# Nanobody variants against NreC

The binder, a nanobody, covered a largely helical face of the oxygen regulatory protein NreC, where hydrophobic patches lie among acidic and basic side chains. All structures and all gains or losses in binding were computed, and none was checked by experiment.

Target sequence: MATNDAVFSPRLAGFVLDAFSGSIDVASIDEDLDRLSQREREVMKLIARGYSYKEVAKELFISIKTVETHVSSVLRKLQLSNRYQLTKWATDRKLV

Starting nanobody: EVQLVESGGGLVQAGGSLRLSCVASGIFTLSYLMAWYRQPPGNERDWVATIFNDNTKYADSVKGRFTVSRDNAKNTLYLQMNSLEPEDTATYYCWDRLFEIWGQGTLVTVSS

The two are predicted to dock like this:
């Protein structure tokens, strides 16, 4: 069966997200995450959970320098200044 | 590498129940939004249920019969399926929004 990418895309997940309202706009979370690459999302999640850069590097089989590059890119894309703001950003949105 | 592994499928008589499990691999916990989909034989994959933190939503065809839940300590997403009907026959997949990954699926066959 040929896979219909639109059926399994984030837009279908966004359909179910539209029903939620609160202090944090769910559509805004979805939009922010779409700016991040898959690897950036992995790094973001682990950093927000309290992993050190060294631990992240080990778990993802990449260098610490590469982790630093990903963290910098995440911070820039989310308009955040440091890892503590990233942790707060992720925690406020319940991504951890 | 993030992976999802479904289990708990099998053959069940109409009216019966099954509980499916989806375990997230390694150091990654279940994400803020997880969903169940199903693909009936010869058909496209259809949305079944979503859990967003503590909030749940269900397709009309399964409301009242299926319940999604999560156990963060076990890093496992569940789908409790009750009052099963032959139309529920499908391969069931879990899906993770954060990483946009699917599990390999678990087959549920409901016989009349």
């Amino acid at each position: 069966m040929a896979t219909n990418d639109a059926v399994f895309s984030p837009r279908l997940a966004g359909f179910v997200l539209d029903a939620f309202s609160g202090s944090i706009d769910v559509a805004s979370i979805d939009e922010d995450l779409d700016r991040l690459s898959q690897r950036e999302r992995e790094v973001m999640k682990l950093i927000a959970r309290g992993y050190s850069y060294k631990e992240v590097a080990k778990e993802l089989f990449i260098s610490i320098k590469t982790v630093e590059t990903h963290v910098s890119s995440v911070l820039r894309k989310l308009q955040l200044s440091n890892r503590y703001q990233l942790t707060k950003w992720a925690t406020d949105r319940k991504l951890v | 590498e993030v992976q999802l592994v479904e289990s708990g499928g099998g053959l069940v008589q109409a009216g019966g129940s099954l509980r499916l499990s989806c375990v997230a691999s390694g150091i990654f916990t279940l994400s803020y939004l997880m969903a169940w989909y199903r693909q009936p034989p010869g058909n496209e994959r259809d949305w079944v249920a979503t859990i967003f933190n503590d909030n749940t939503k269900y397709a009309d065809s399964v409301k009242g019969r299926f319940t999604v839940s999560r156990d963060n300590a076990k890093n496992t997403l569940y789908l409790q399926m009750n009052s099963l009907e032959p139309e529920d026959t499908a391969t069931y997949y879990c899906w993770d929004r954060l990483f946009e990954i699917w599990g390999q699926g678990t087959l549920v066959t409901v016989s009349s």

Numbering is sequential along each chain, without an antibody scheme. Every change was made in the nanobody, and each variant was compared with the parent sequence, the best design up to that point.

## p.Glu100Ile

Glu100 in CDR3 formed a salt bridge with the target's Arg41, although it also lay near the target's acidic Asp34. Predicted affinity decreased with isoleucine. No reliable pose emerged, but losing the charge pair probably cost more than relieving the repulsion gained.

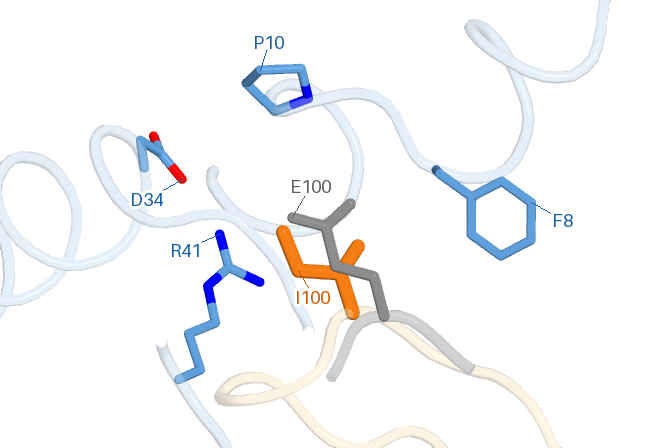
The p.Glu100Ile change near Asp34 and Arg41, with the old side chain gray, the new one orange and target residues blue. Dashes in these pictures mark polar contacts in a single prediction; a bond that most other predictions lack is treated as absent in the text.

## p.Phe28Tyr

Phe28 in CDR1 rested against target residues Glu42, Leu46 and Leu60. Adding a hydroxyl was predicted to be neutral, so the parent sequence stayed. Tyrosine retained only the Leu46 contact, and CDR2 lost its packing on the target's Phe20, leaving the unchanged outcome unexplained.

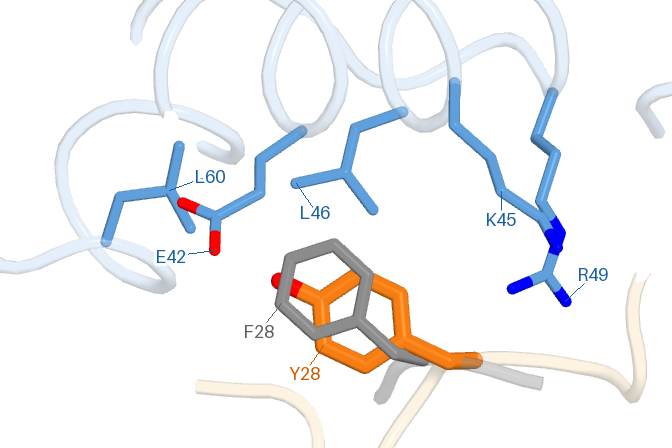
The p.Phe28Tyr change beside target Glu42, Leu46 and Leu60.

## p.Leu98Trp and p.Phe99Gln

In CDR3, Leu98 contacted the target's Leu33, Arg41 and Lys45, and Phe99 its Glu42 and Lys45. Their backbones hydrogen-bonded to target Arg41 and Gln38, respectively. This variant was expected to be a weaker binder. Its placement was uncertain, and either the added bulk or the lost phenyl ring could have been responsible.

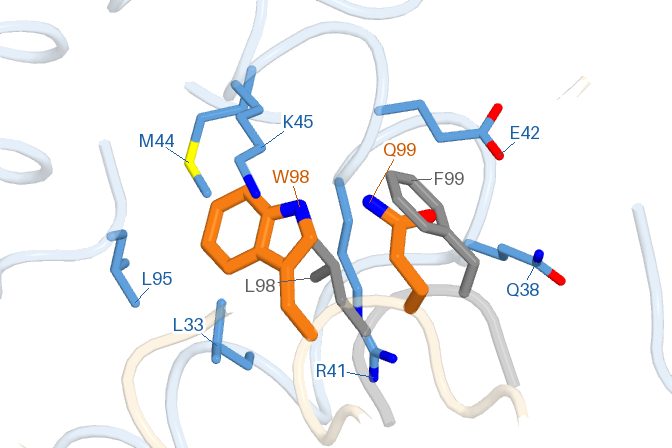
The p.Leu98Trp and p.Phe99Gln changes among target Leu33, Gln38, Arg41, Glu42 and Lys45.

## p.Leu98Pro

Here Leu98, with its packing and backbone bond to the target's Arg41, was replaced alone. Predicted affinity fell sharply, and no dependable pose was found. Proline lacks a backbone NH and restricts loop geometry, so it may have disrupted both kinds of contact.

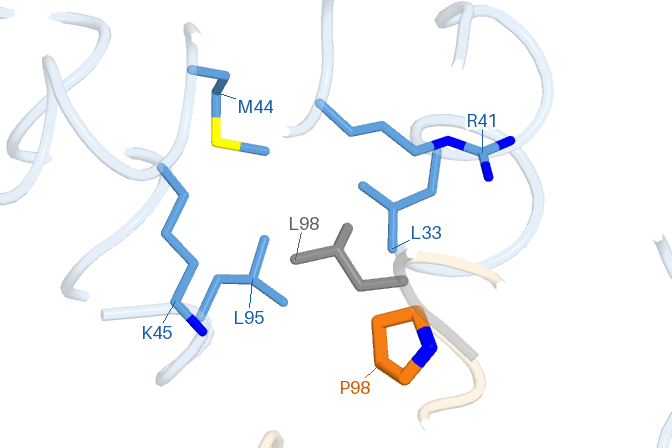
The p.Leu98Pro change near target Leu33, Arg41 and Lys45.

## p.Phe28Leu

Leucine replaced the ring lying on the target's Glu42, Leu46 and Leu60. The change was predicted to be deleterious. The complex could not be modelled with confidence, though hydrophobicity alone was apparently not enough here.

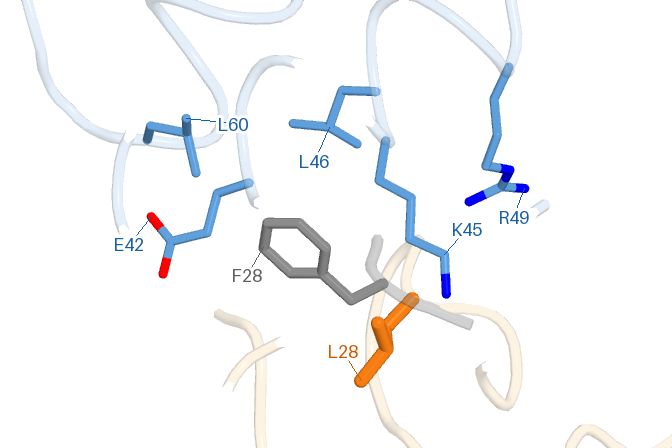
The p.Phe28Leu change facing target Glu42, Leu46 and Leu60.

## p.Phe99His

Phe99 lay along the target's Glu42 and Lys45, whose carbon chains offer a nonpolar surface despite their charged tips. With histidine, predicted affinity dropped steeply. The pose was unresolved, but a smaller, polar ring plausibly covered that surface poorly.

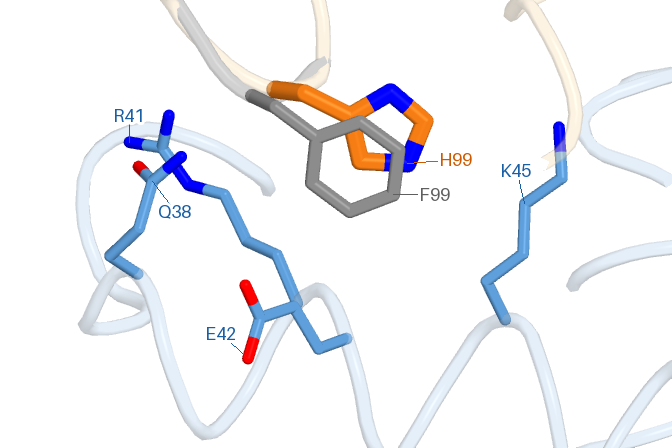
The p.Phe99His variant overlaid on the parent's pose, with target Gln38, Arg41, Glu42 and Lys45.

## p.Phe28Pro and p.Leu30Ile

In CDR1, Phe28 packed against the target's Glu42, Leu46 and Leu60, while Leu30 only grazed its Lys45. Together the changes were predicted to be harmful. No clear binding mode emerged. Proline may have distorted the loop, but the two effects could not be separated.

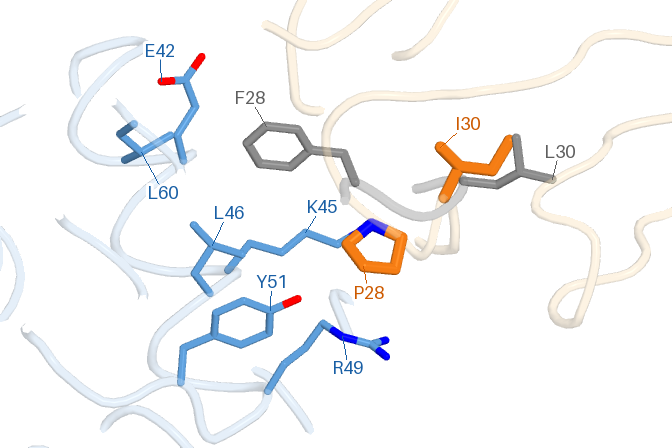
The p.Phe28Pro and p.Leu30Ile changes near target Glu42, Lys45, Leu46 and Leu60.

## p.Tyr32Arg

Tyr32 in CDR1 sat on a hydrophobic patch formed by the target's Ile29, Leu33 and Leu95. Predicted affinity increased with arginine, and this variant became the parent sequence.

The nanobody shifted, letting Arg32 pack on target Lys94 and hydrogen-bond to the backbone of Val96. Arginine's reach and hydrogen-bond donors seemingly outweighed the nearby positive charge of Lys94. Elsewhere, the nanobody's Val2 gained contact with target Glu42, while its Ile27 lost a backbone bond to target Arg49.

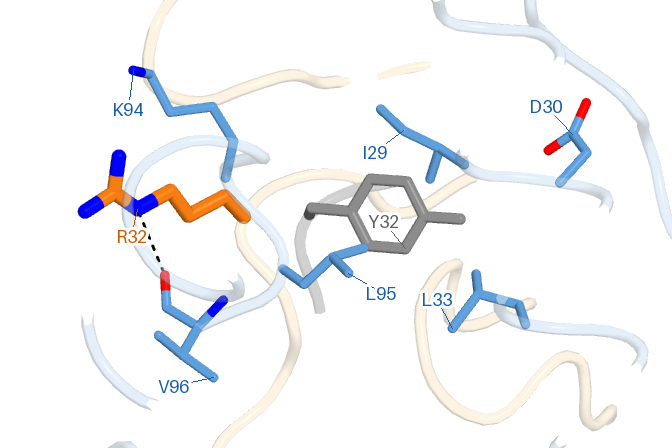
The p.Tyr32Arg change with target Ile29, Leu33, Lys94, Leu95 and Val96.

## p.Asn55Tyr

Asn55 in CDR2 now just brushed the target's Phe15. The tyrosine variant was expected to be a much weaker binder. It had no trustworthy pose, and so faint an original contact did not explain the loss.

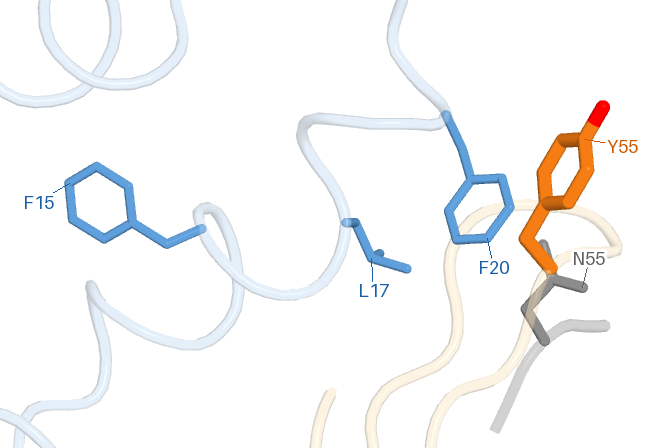
The p.Asn55Tyr change near target Phe15, Leu17 and Phe20.

## p.Ser31Ile

Ser31 in CDR1 made only glancing contact with the target's Lys45. Isoleucine lowered predicted affinity. The docking was uncertain, so crowding by the larger, branched side chain remained only a possibility.

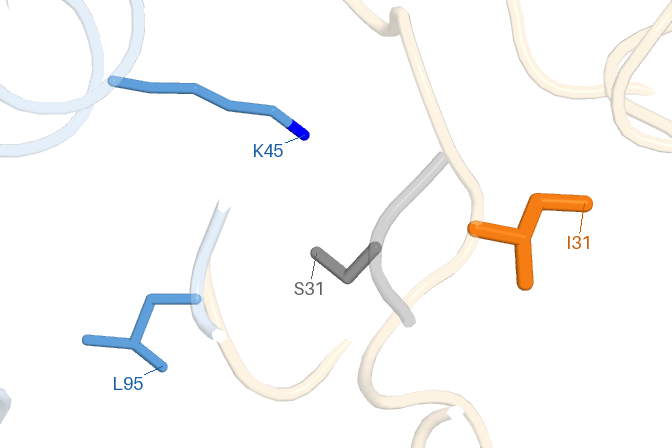
The p.Ser31Ile change near target Lys45 and Leu95.

## p.Phe28Ile

With Arg32 in place, Phe28 still touched the target's Glu42, Leu46 and Leu60. Isoleucine was predicted to be beneficial and was carried forward.

The pose moved again. Ile28 packed on target Leu46, Glu59 and Leu60 and made a backbone hydrogen bond to Glu42, while the backbone of the nanobody's Leu30 bonded to target Arg49. A compact, β-branched residue may have seated CDR1 better. Leucine had been tried before Arg32 was present, however, so shape may not have been the whole difference.

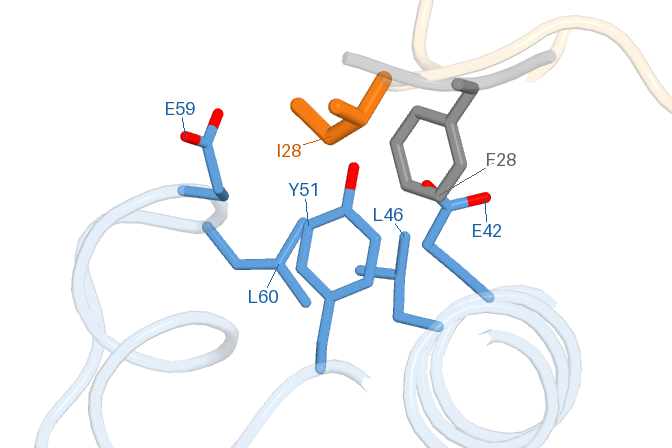
The p.Phe28Ile change among target Glu42, Leu46, Glu59 and Leu60.

## p.Phe99Leu and p.Glu100Asp

Phe99 now packed on the target's Gln38, Arg41 and Glu42, and Glu100 touched its Leu33 and paired with Arg41. A large decrease in predicted affinity followed these changes. No convincing pose was obtained. Both side chains may have become too short for their partners, but this variant could not apportion the loss.

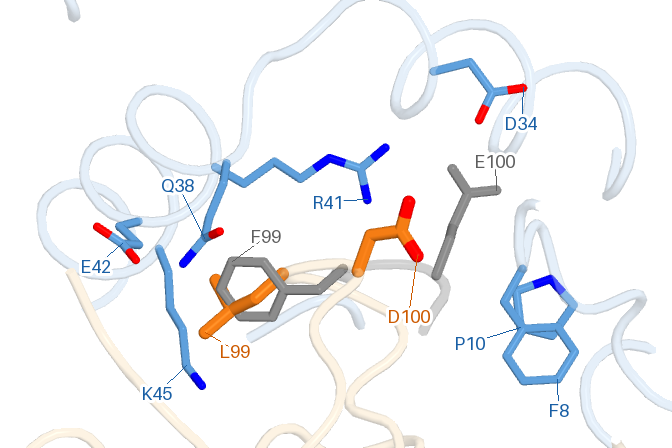
The p.Phe99Leu and p.Glu100Asp changes near target Gln38, Arg41 and Glu42.

## p.Arg32Gly

Arg32 at this stage lay against the target's Val96 and Arg49, despite sharing the latter's charge. Removing its side chain was predicted to be strongly deleterious. In a shifted pose, Gly32 bonded backbone to backbone with target Lys94, but the nanobody's Thr29 and Leu30 lost their hydrogen bonds to target Arg49. The long side chain had probably helped hold CDR1 in position.

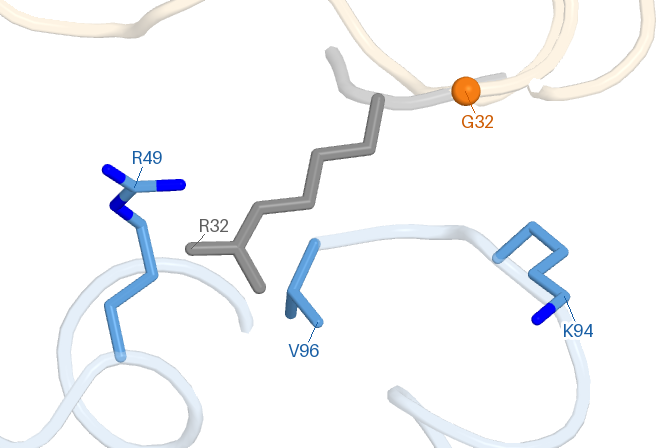
The p.Arg32Gly change with target Arg49, Lys94 and Val96.

## p.Arg97Ile and p.Leu98Ile

Arg97 in CDR3 formed a salt bridge with the target's Asp30, and Leu98 contacted its Arg41, Lys45 and Leu95. Predicted affinity fell markedly, with no secure placement. Isoleucine cannot make that salt bridge, but altered branching at position 98 could also have mattered.

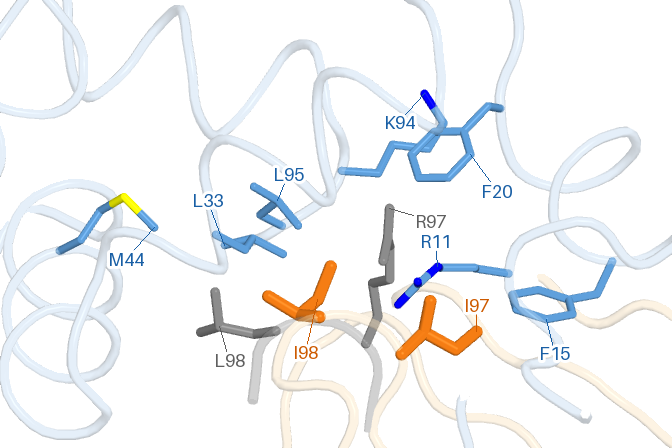
The p.Arg97Ile and p.Leu98Ile variant overlaid on the parent's pose, with target Leu33, Met44 and Leu95.

## p.Arg32Ser

Serine replaced the arginine that packed on the target's Arg49 and Val96. This variant was expected to be a far weaker binder. Its pose was unsettled, but together with glycine it suggested that this position needed length, which a small polar group could not supply.

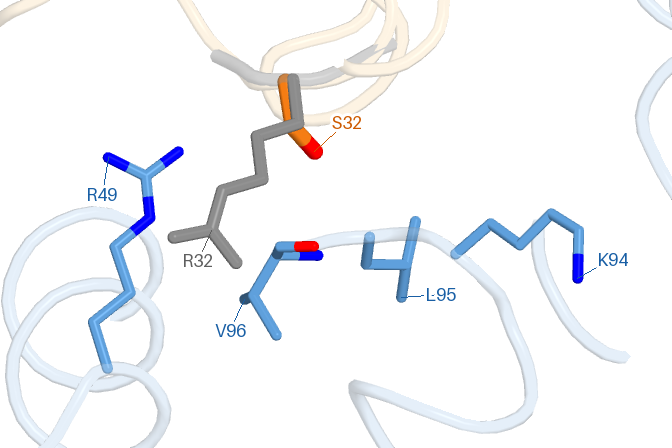
The p.Arg32Ser variant overlaid on the parent's pose, with target Arg49, Lys94 and Val96.

## p.Phe52Ile and p.Asn53Asp

In CDR2, Phe52 touched the target's Lys94, while Asn53 had no consistent partner. Predicted affinity rose, and both changes entered the parent sequence.

Ile52 packed on target Phe20 as well as Lys94, and Asp53 still made no stable contact. CDR1 also rearranged, with Ile28 trading target Leu46 and Glu59 for Glu42. Better hydrophobic packing or the added negative charge might have helped, but neither change was tested alone.

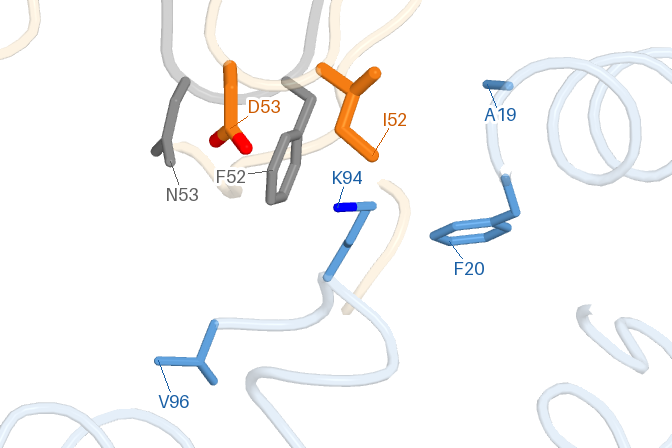
The p.Phe52Ile and p.Asn53Asp changes near target Phe20 and Lys94.

## p.Phe99Leu

Phe99 covered the target's Arg41, Glu42 and Lys45, with a backbone hydrogen bond to Gln38. Leucine on its own was predicted to be very harmful. It kept the Arg41 and Glu42 contacts but lost those to Lys45 and Gln38, and CDR1 contacts changed too. As with histidine, the broad, nonpolar phenyl ring seemed hard to replace.

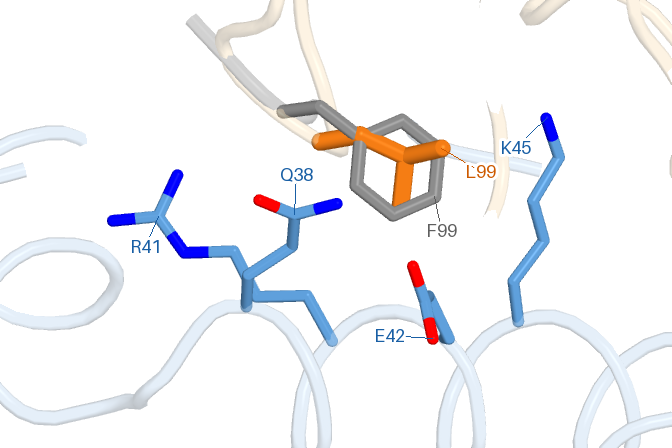
The p.Phe99Leu change against target Gln38, Arg41, Glu42 and Lys45.

## p.Glu100Asp

Glu100 bridged to the target's Arg41 while lying near its Asp30 and Asp34. Shortening it by one methylene decreased predicted affinity. Asp100 only skimmed target Pro10 and Arg41, and the salt bridge was gone. Considered alongside isoleucine, this suggested that both charge and reach mattered.

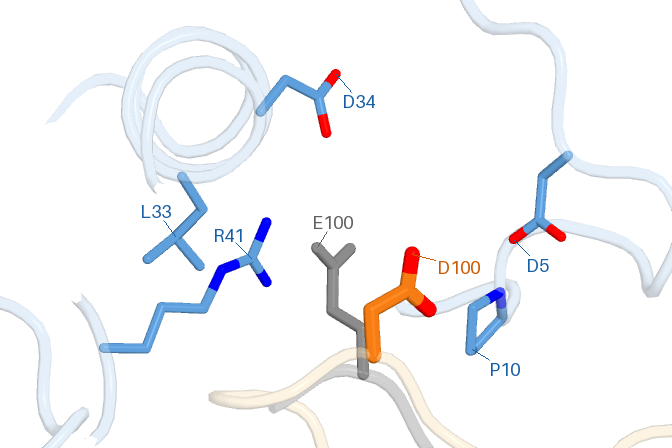
The p.Glu100Asp change near target Pro10, Asp34 and Arg41.

## What the predictions favored against NreC

The best design carried p.Phe28Ile, p.Tyr32Arg, p.Phe52Ile and p.Asn53Asp. It was expected to be a much stronger binder than the starting nanobody, although its modelled interface was only moderately confident.

Final nanobody: EVQLVESGGGLVQAGGSLRLSCVASGIITLSRLMAWYRQPPGNERDWVATIIDDNTKYADSVKGRFTVSRDNAKNTLYLQMNSLEPEDTATYYCWDRLFEIWGQGTLVTVSS

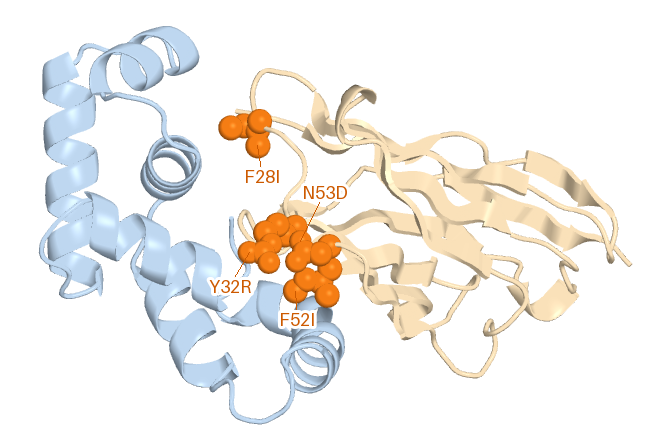
The final complex, with the target pale blue, the nanobody pale orange and the changed side chains as orange spheres.

The predictions favored leaving CDR3 intact. Leu98 packed on the target's Lys45 and Leu95, Phe99 laid a nonpolar ring across its Arg41, Glu42 and Lys45, and Glu100 had the length to pair with Arg41. Arg97 paired with target Asp30, though it was never changed alone.

The gains lay in the other loops. In CDR1, the predictions favored isoleucine at 28, beside target Glu42, and a long arginine at 32, reaching target Lys94 and the backbones of Thr91 and Val96. In CDR2, they favored Ile52, on target Phe20 and Lys94, together with Asp53. Framework residues Arg45, Trp47 and Trp102 covered the target's Phe8 and Phe15 but were not varied.

The changes to avoid, by these predictions, were small residues at nanobody position 32, proline at 98, a smaller or more polar side chain at 99, and a shorter or uncharged one at 100. Added bulk at 31 and 55 was also disfavored, so a lightly touching residue did not necessarily mark room to grow.